Scientist: The target is a NUDIX hydrolase from Paenibacillus: MLRSQAIIVRNNNQILMVRQRTDRGKLVWSYPGGGIEQGETPEEACIREVKEETGYEITLHERMSEVKHKHTYWAEIIGGTLSLDKTKPYNQEIVEVDWIDLQDEAKFDSITKQIRDIVMQRLAKE

The starting binder is a nanobody: DVQLQASGGGSVQAGGSLRLSCVASQNVSSLTATGWYRQVPGSQRERVALIYKGKPRYAGSVEGRFTISRDNAKNSIYLQMNNLKPEDSAVYYCRAIKIYPYWGQGTQVTVSS

Co-folded model of the target and the binder:
Amino acid sequence: MLRSQAIIVRNNNQILMVRQRTDRGKLVWSYPGGGIEQGETPEEACIREVKEETGYEITLHERMSEVKHKHTYWAEIIGGTLSLDKTKPYNQEIVEVDWIDLQDEAKFDSITKQIRDIVMQRLAKE
Amino acid sequence: DVQLQASGGGSVQAGGSLRLSCVASQNVSSLTATGWYRQVPGSQRERVALIYKGKPRYAGSVEGRFTISRDNAKNSIYLQMNNLKPEDSAVYYCRAIKIYPYWGQGTQVTVSS
Repeated sequence: MLRSQAIIVRNNNQILMVRQRTDRGKLVWSYPGGGIEQGETPEEACIREVKEETGYEITLHERMSEVKHKHTYWAEIIGGTLSLDKTKPYNQEIVEVDWIDLQDEAKFDSITKQIRDIVMQRLAKE
Repeated sequence: DVQLQASGGGSVQAGGSLRLSCVASQNVSSLTATGWYRQVPGSQRERVALIYKGKPRYAGSVEGRFTISRDNAKNSIYLQMNNLKPEDSAVYYCRAIKIYPYWGQGTQVTVSS
């Protein structure tokens, strides 16, 4: 089913990421997000998933139209504090949430690197 | 879309006070958050104050001097600015937040020493 994710940057150099276990058992860094539930818009799913996975409340700025396979939104934190409640069923696969330096190439794979590059290009223009 | 009209900017000497007002086109009680931001030329807009879930929060540089409030009956958001300093000079923008944020037009605040 369709999925949604948020791109949240701070200090012009860090991006919010979650580290989670894949279906194949590997640990990977990805952007906060997940599946869109019945009756939910992609925007609502994005906001819900970020709250569940990171503790942050967000608002969405705009869709990142360069990304075709997921509903991807530039977002801004408006409340909450960074937290991961591993007692929740929806967080069972998430082992870590952190602010990742955009220059820390080891934290990005071929999929997440594409977004990292778009983010770095946009920040360079500002 | 939420339409916002900001007013109340002007010139004041350091130590003075100003009150900014912002009238929203939708009930402010239906918004996820409301706030005030400011921008000096060449910089990004910075958050000055935000009401989220009924709780006001402030940038450290203005805490104790500025007070954000809202009046649901008047559909308005206010920023009371006391003990103004020259570094508070900026264009001030009110903001309404639902899933997406909306901006008012800016109002200039100029604080002279």

Numbering each chain sequentially, how does it sit?

Colleague: It lies across target strands and a neighbouring helix. CDR3's I99 pairs with the backbone of target L60, while Y100 reaches target E43. Binder L50, Y52 and I97 gather around target I78. Binder K53 forms a salt bridge with target E57, and R47 and R95 do so with target E76. These structures, and whether each change helps or hurts, are computed, with no measurement to confirm them.

Scientist: What do L50V and I99S do?

Colleague: The mutant is predicted to bind far more weakly. L50 rests on target I78, and I99 against target E43, I47 and L60. Shortening both plausibly leaves hydrophobic surface uncovered, but no reliable pose emerges to show it.

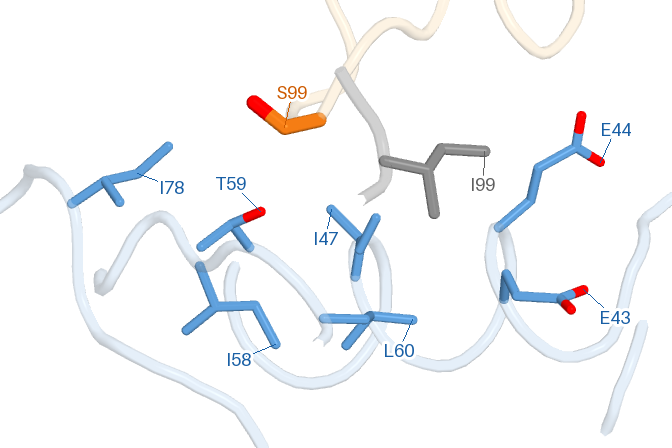
I99S near target E43, I47 and L60, with the old side chain gray, the new orange and target residues blue. Throughout, dashed lines are the polar contacts of just the one model drawn; the description keeps to bonds found in a majority of the models.

Scientist: And R57S in CDR2?

Colleague: It is predicted to improve binding, and this becomes the working design. Neither side chain steadily touches the target. The backbone of binder K98 gains a hydrogen bond to target T59, so the effect may be indirect.

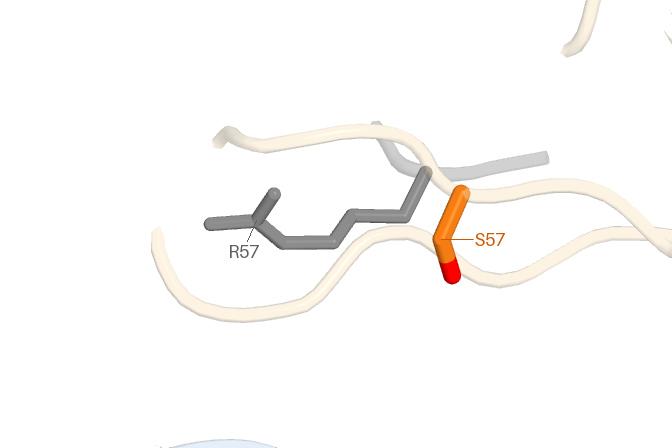
R57S, with no target residue close enough to draw.

Scientist: What about Y52S, I97T and I99W?

Colleague: The modelled interface deteriorates sharply, and the placement becomes uncertain. Y52 covers target E57, I78 and G79, and I97 covers T59 and I78. Smaller polar residues could forfeit that packing, while tryptophan might crowd the helix.

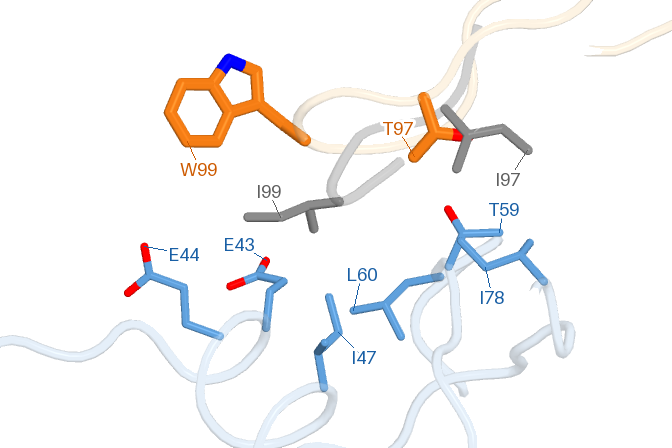
I99W and I97T overlaid on the earlier pose, near target I47, T59, L60 and I78.

Scientist: T32V, Y52F and P101L?

Colleague: Much weaker binding is predicted, without a trustworthy pose. T32 in CDR1 touches target E57 and I78, and P101 only grazes the target. Phenylalanine cannot make Y52's hydrogen bond to E57, but any of the three could be responsible.

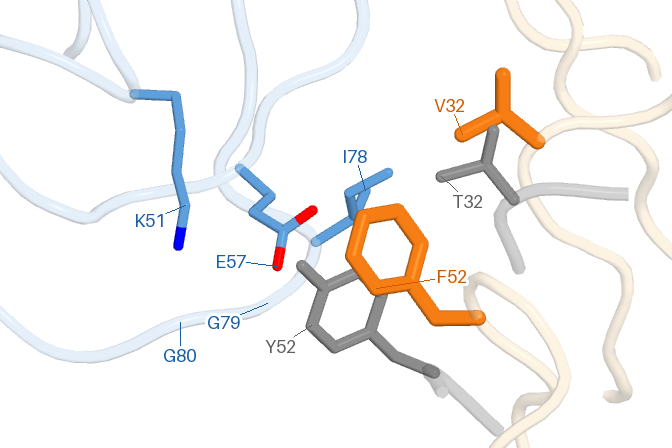
Y52F and T32V near target E57, I78 and G79.

Scientist: Y52L, I97N and I99M?

Colleague: This mutant is predicted to bind far more tightly, and all three carry forward. L52 keeps tyrosine's packing partners without its hydrogen bond, which suggests that bond is dispensable. N97 trades packing for a hydrogen bond to target T59. M99 keeps the backbone bonds and reaches target E44 instead of packing on L60. Binder K53 also loses a close approach to the like-charged target K51. No single mutation can take the credit.

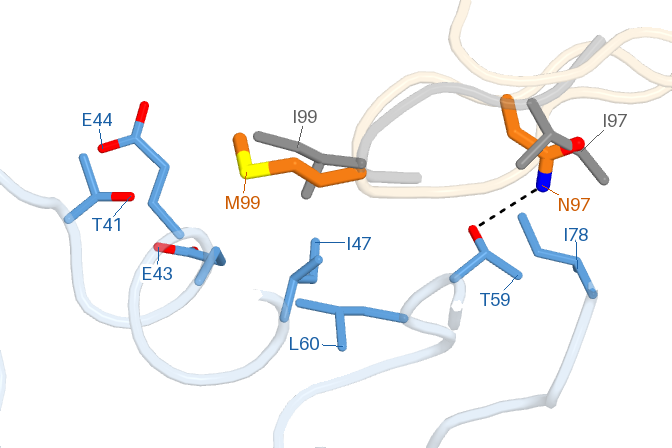
I99M and I97N near target E43, E44, I47 and T59.

Scientist: S30D, L52F and Y100F?

Colleague: They are predicted to impair binding severely. Position 30 stays off the target, and F52 touches the same residues as leucine. F100 loses the hydrogen bond to target E43 and the contact with H61, which may contribute.

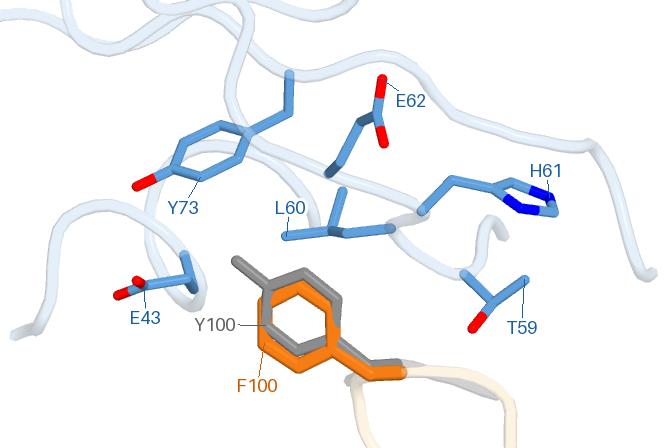
Y100F near target E43, L60 and H61.

Scientist: K53R, R95K and P101R?

Colleague: The modelled interface deteriorates greatly, leaving no dependable pose. Positions 53 and 95 stay positive, but their salt bridges to target E57 and E76 may depend on reach and shape. Arginine at 101 also removes proline's constraint on the loop.

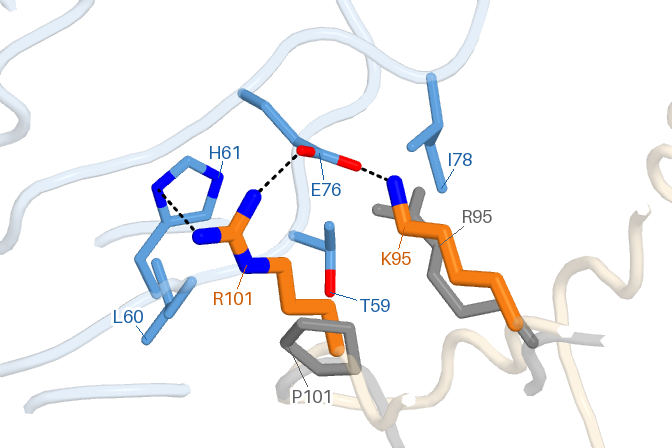
P101R and R95K near target H61 and E76.

Scientist: T34V alone?

Colleague: Predicted binding is essentially unchanged, so T34 stays. Neither residue makes lasting contact with the target from this CDR1 position.

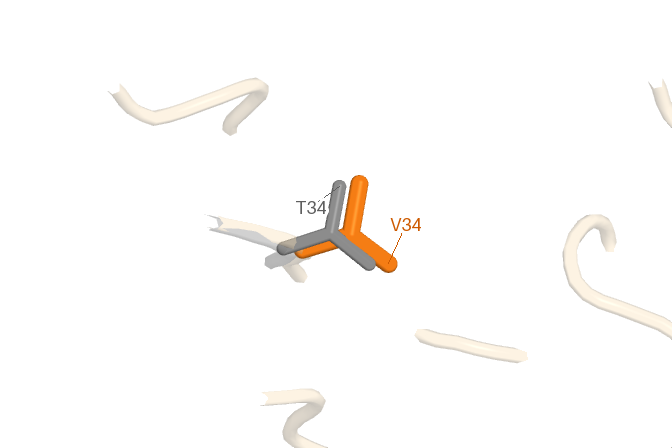
T34V, with no target residue within drawing range.

Scientist: L31F with M99I?

Colleague: The modelled interface improves, and both join the working design. F31, like leucine, stays clear of the target. I99 gives up target E44 and regains L60, perhaps a better match for a branched hydrocarbon. The gain comes despite Y100 losing its hydrogen bond to E43 in this model.

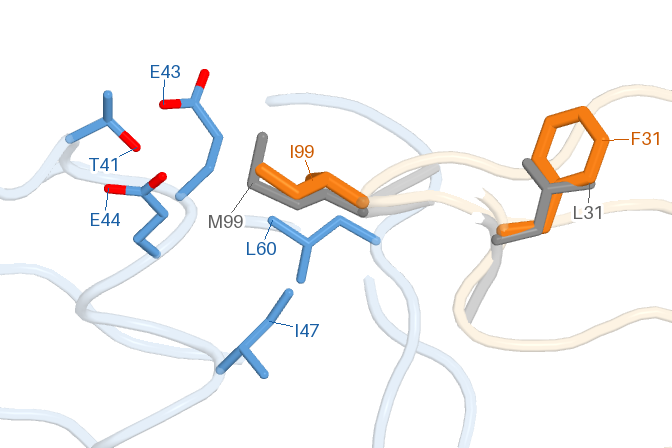
M99I and L31F, with target E43, E44, I47 and L60.

Scientist: K53R, P56T and N97S?

Colleague: This mutant is predicted to bind much more weakly, and its position is unresolved. Serine may be too short for N97's hydrogen bond to target T59. Arginine could disturb the bridge to E57, and P56, though off the target, may shape CDR2.

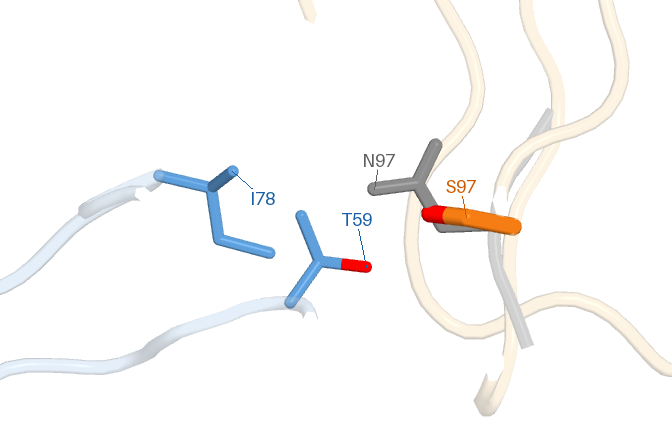
N97S overlaid on the earlier pose, near target T59 and I78.

Scientist: V28I, S30D and N97I?

Colleague: Tighter binding is predicted, and the working design takes all three. Positions 28 and 30 make no steady contact before or after. I97 exchanges the hydrogen bond for packing against target T59 and I78, which plausibly suits their nonpolar surfaces. Binder R47 gains a hydrogen bond to I78's backbone.

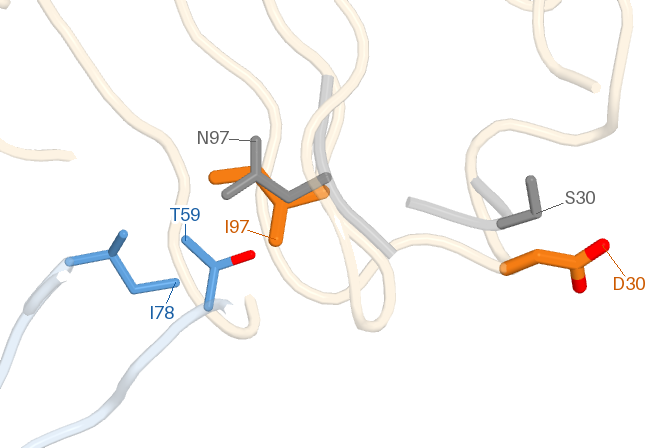
N97I and S30D, with target T59 and I78.

Scientist: K53N, R95Y and P101Q?

Colleague: They are predicted to impair binding heavily, and no convincing pose remains. Neutral residues at 53 and 95 cannot form salt bridges with target E57 and E76, a likely cost on this acidic surface. Replacing the proline could add to it.

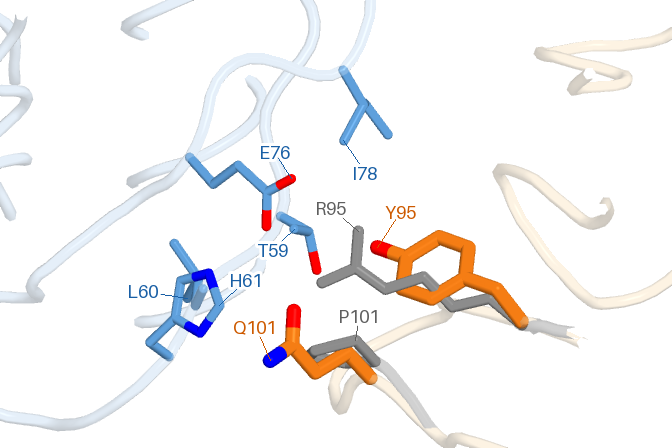
P101Q and R95Y overlaid on the earlier pose, near target H61 and E76.

Scientist: I99N by itself?

Colleague: That one mutation is predicted to weaken binding drastically, with no settled pose. Asparagine could in principle keep the backbone bonds to target T59 and L60, so I infer that the side chain matters: a polar amide suits target I47 and L60 poorly.

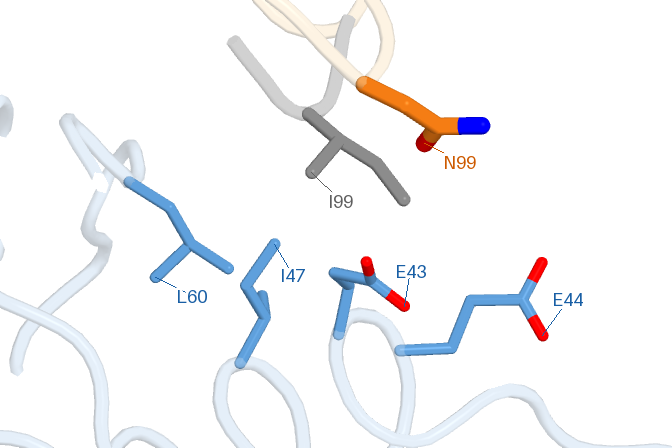
I99N overlaid on the earlier pose, near target E43, I47 and L60.

Scientist: L50P and R95Q?

Colleague: The modelled interface deteriorates badly, and the docking is doubtful. Proline may distort the binder's strand where L50 meets target I78, and glutamine lacks the charge to bridge to E76.

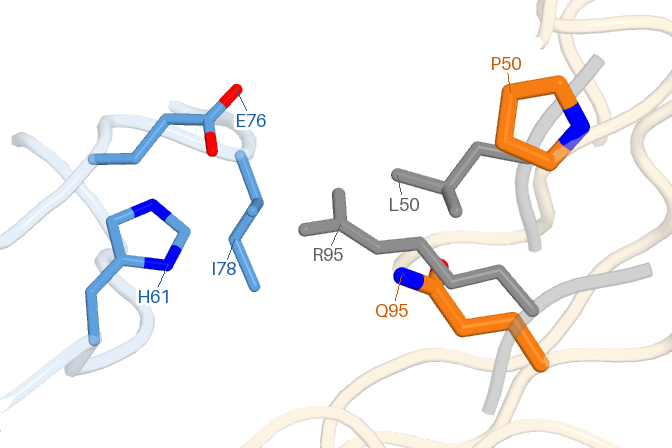
R95Q and L50P near target E76 and I78.

Scientist: L52M and Y100F?

Colleague: The pair is predicted to bind more weakly. M52 keeps leucine's contacts with target E57 and I78. Y100 has its hydrogen bond to E43 in the working design, and F100 again loses both that and H61. That points toward tyrosine, though the mutation is never isolated.

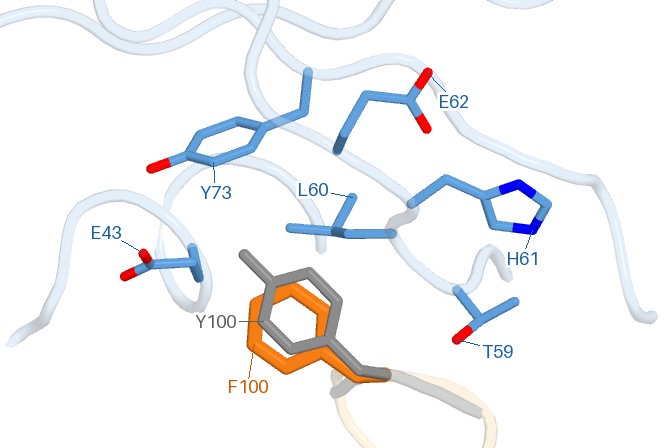
Y100F beside target E43, L60 and H61.

Scientist: K53N and Y100Q?

Colleague: Far weaker binding is predicted, with the arrangement left unclear. Asparagine removes the charge facing target E57. Glutamine can hydrogen bond, but lacks the broad ring that lies against target L60 and H61.

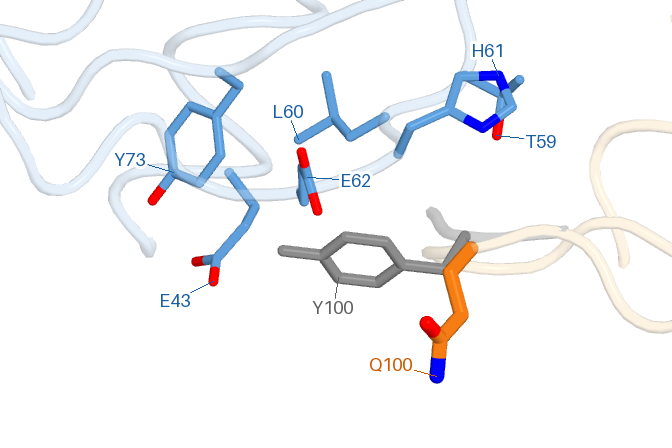
Y100Q overlaid on the earlier pose, near target E43, L60 and H61.

Scientist: R95V and I99L?

Colleague: They are predicted to impair binding, though the complex holds together. V95 loses target E76, which binder Y37 now contacts. L99 keeps the backbone bonds but shifts its packing from target L60 to E44, and I97 loses T59. The R95 bridge thus looks useful, but not essential to the pose.

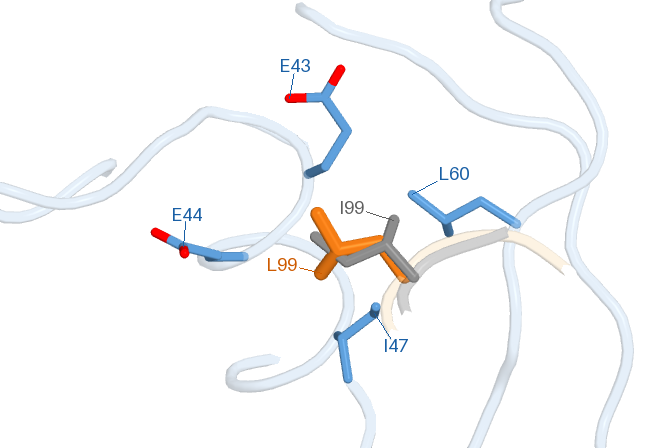
I99L near target E43, E44, I47 and L60.

Scientist: Which design comes out best overall?

Colleague: The one carrying V28I, S30D, L31F, Y52L and R57S, with isoleucine restored at 97 and 99. It is predicted to bind far more tightly than the start, with a confidently modelled interface. Only one of its five changes, L52, directly contacts the target.

Its sequence is: DVQLQASGGGSVQAGGSLRLSCVASQNISDFTATGWYRQVPGSQRERVALILKGKPSYAGSVEGRFTISRDNAKNSIYLQMNNLKPEDSAVYYCRAIKIYPYWGQGTQVTVSS

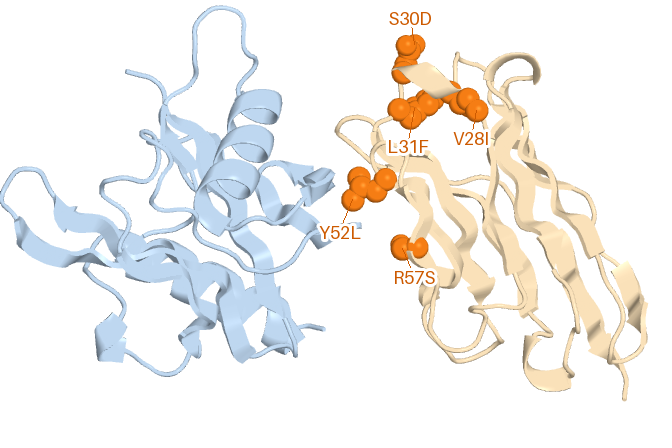
The final complex, with the target pale blue, the binder pale orange and side chains differing from the start as orange spheres.

Scientist: So what does this target want from a binder?

Colleague: The predictions favor a hydrophobic core with polar partners around it. Binder position 99 needs a medium-sized nonpolar side chain, such as isoleucine, against target I47 and L60, with its backbone bonded to T59 and L60. Binder L50, L52 and I97 cover target I78, and R47 bonds to the backbone there. K53 and R95 complement target E57 and E76, while Y100 offers a ring to H61 and a hydroxyl to E43.

The clearest thing to avoid is a small polar residue at 99. The predictions also disfavor replacing L50, K53, R95, Y100 or P101, although that evidence comes entirely from combined mutations.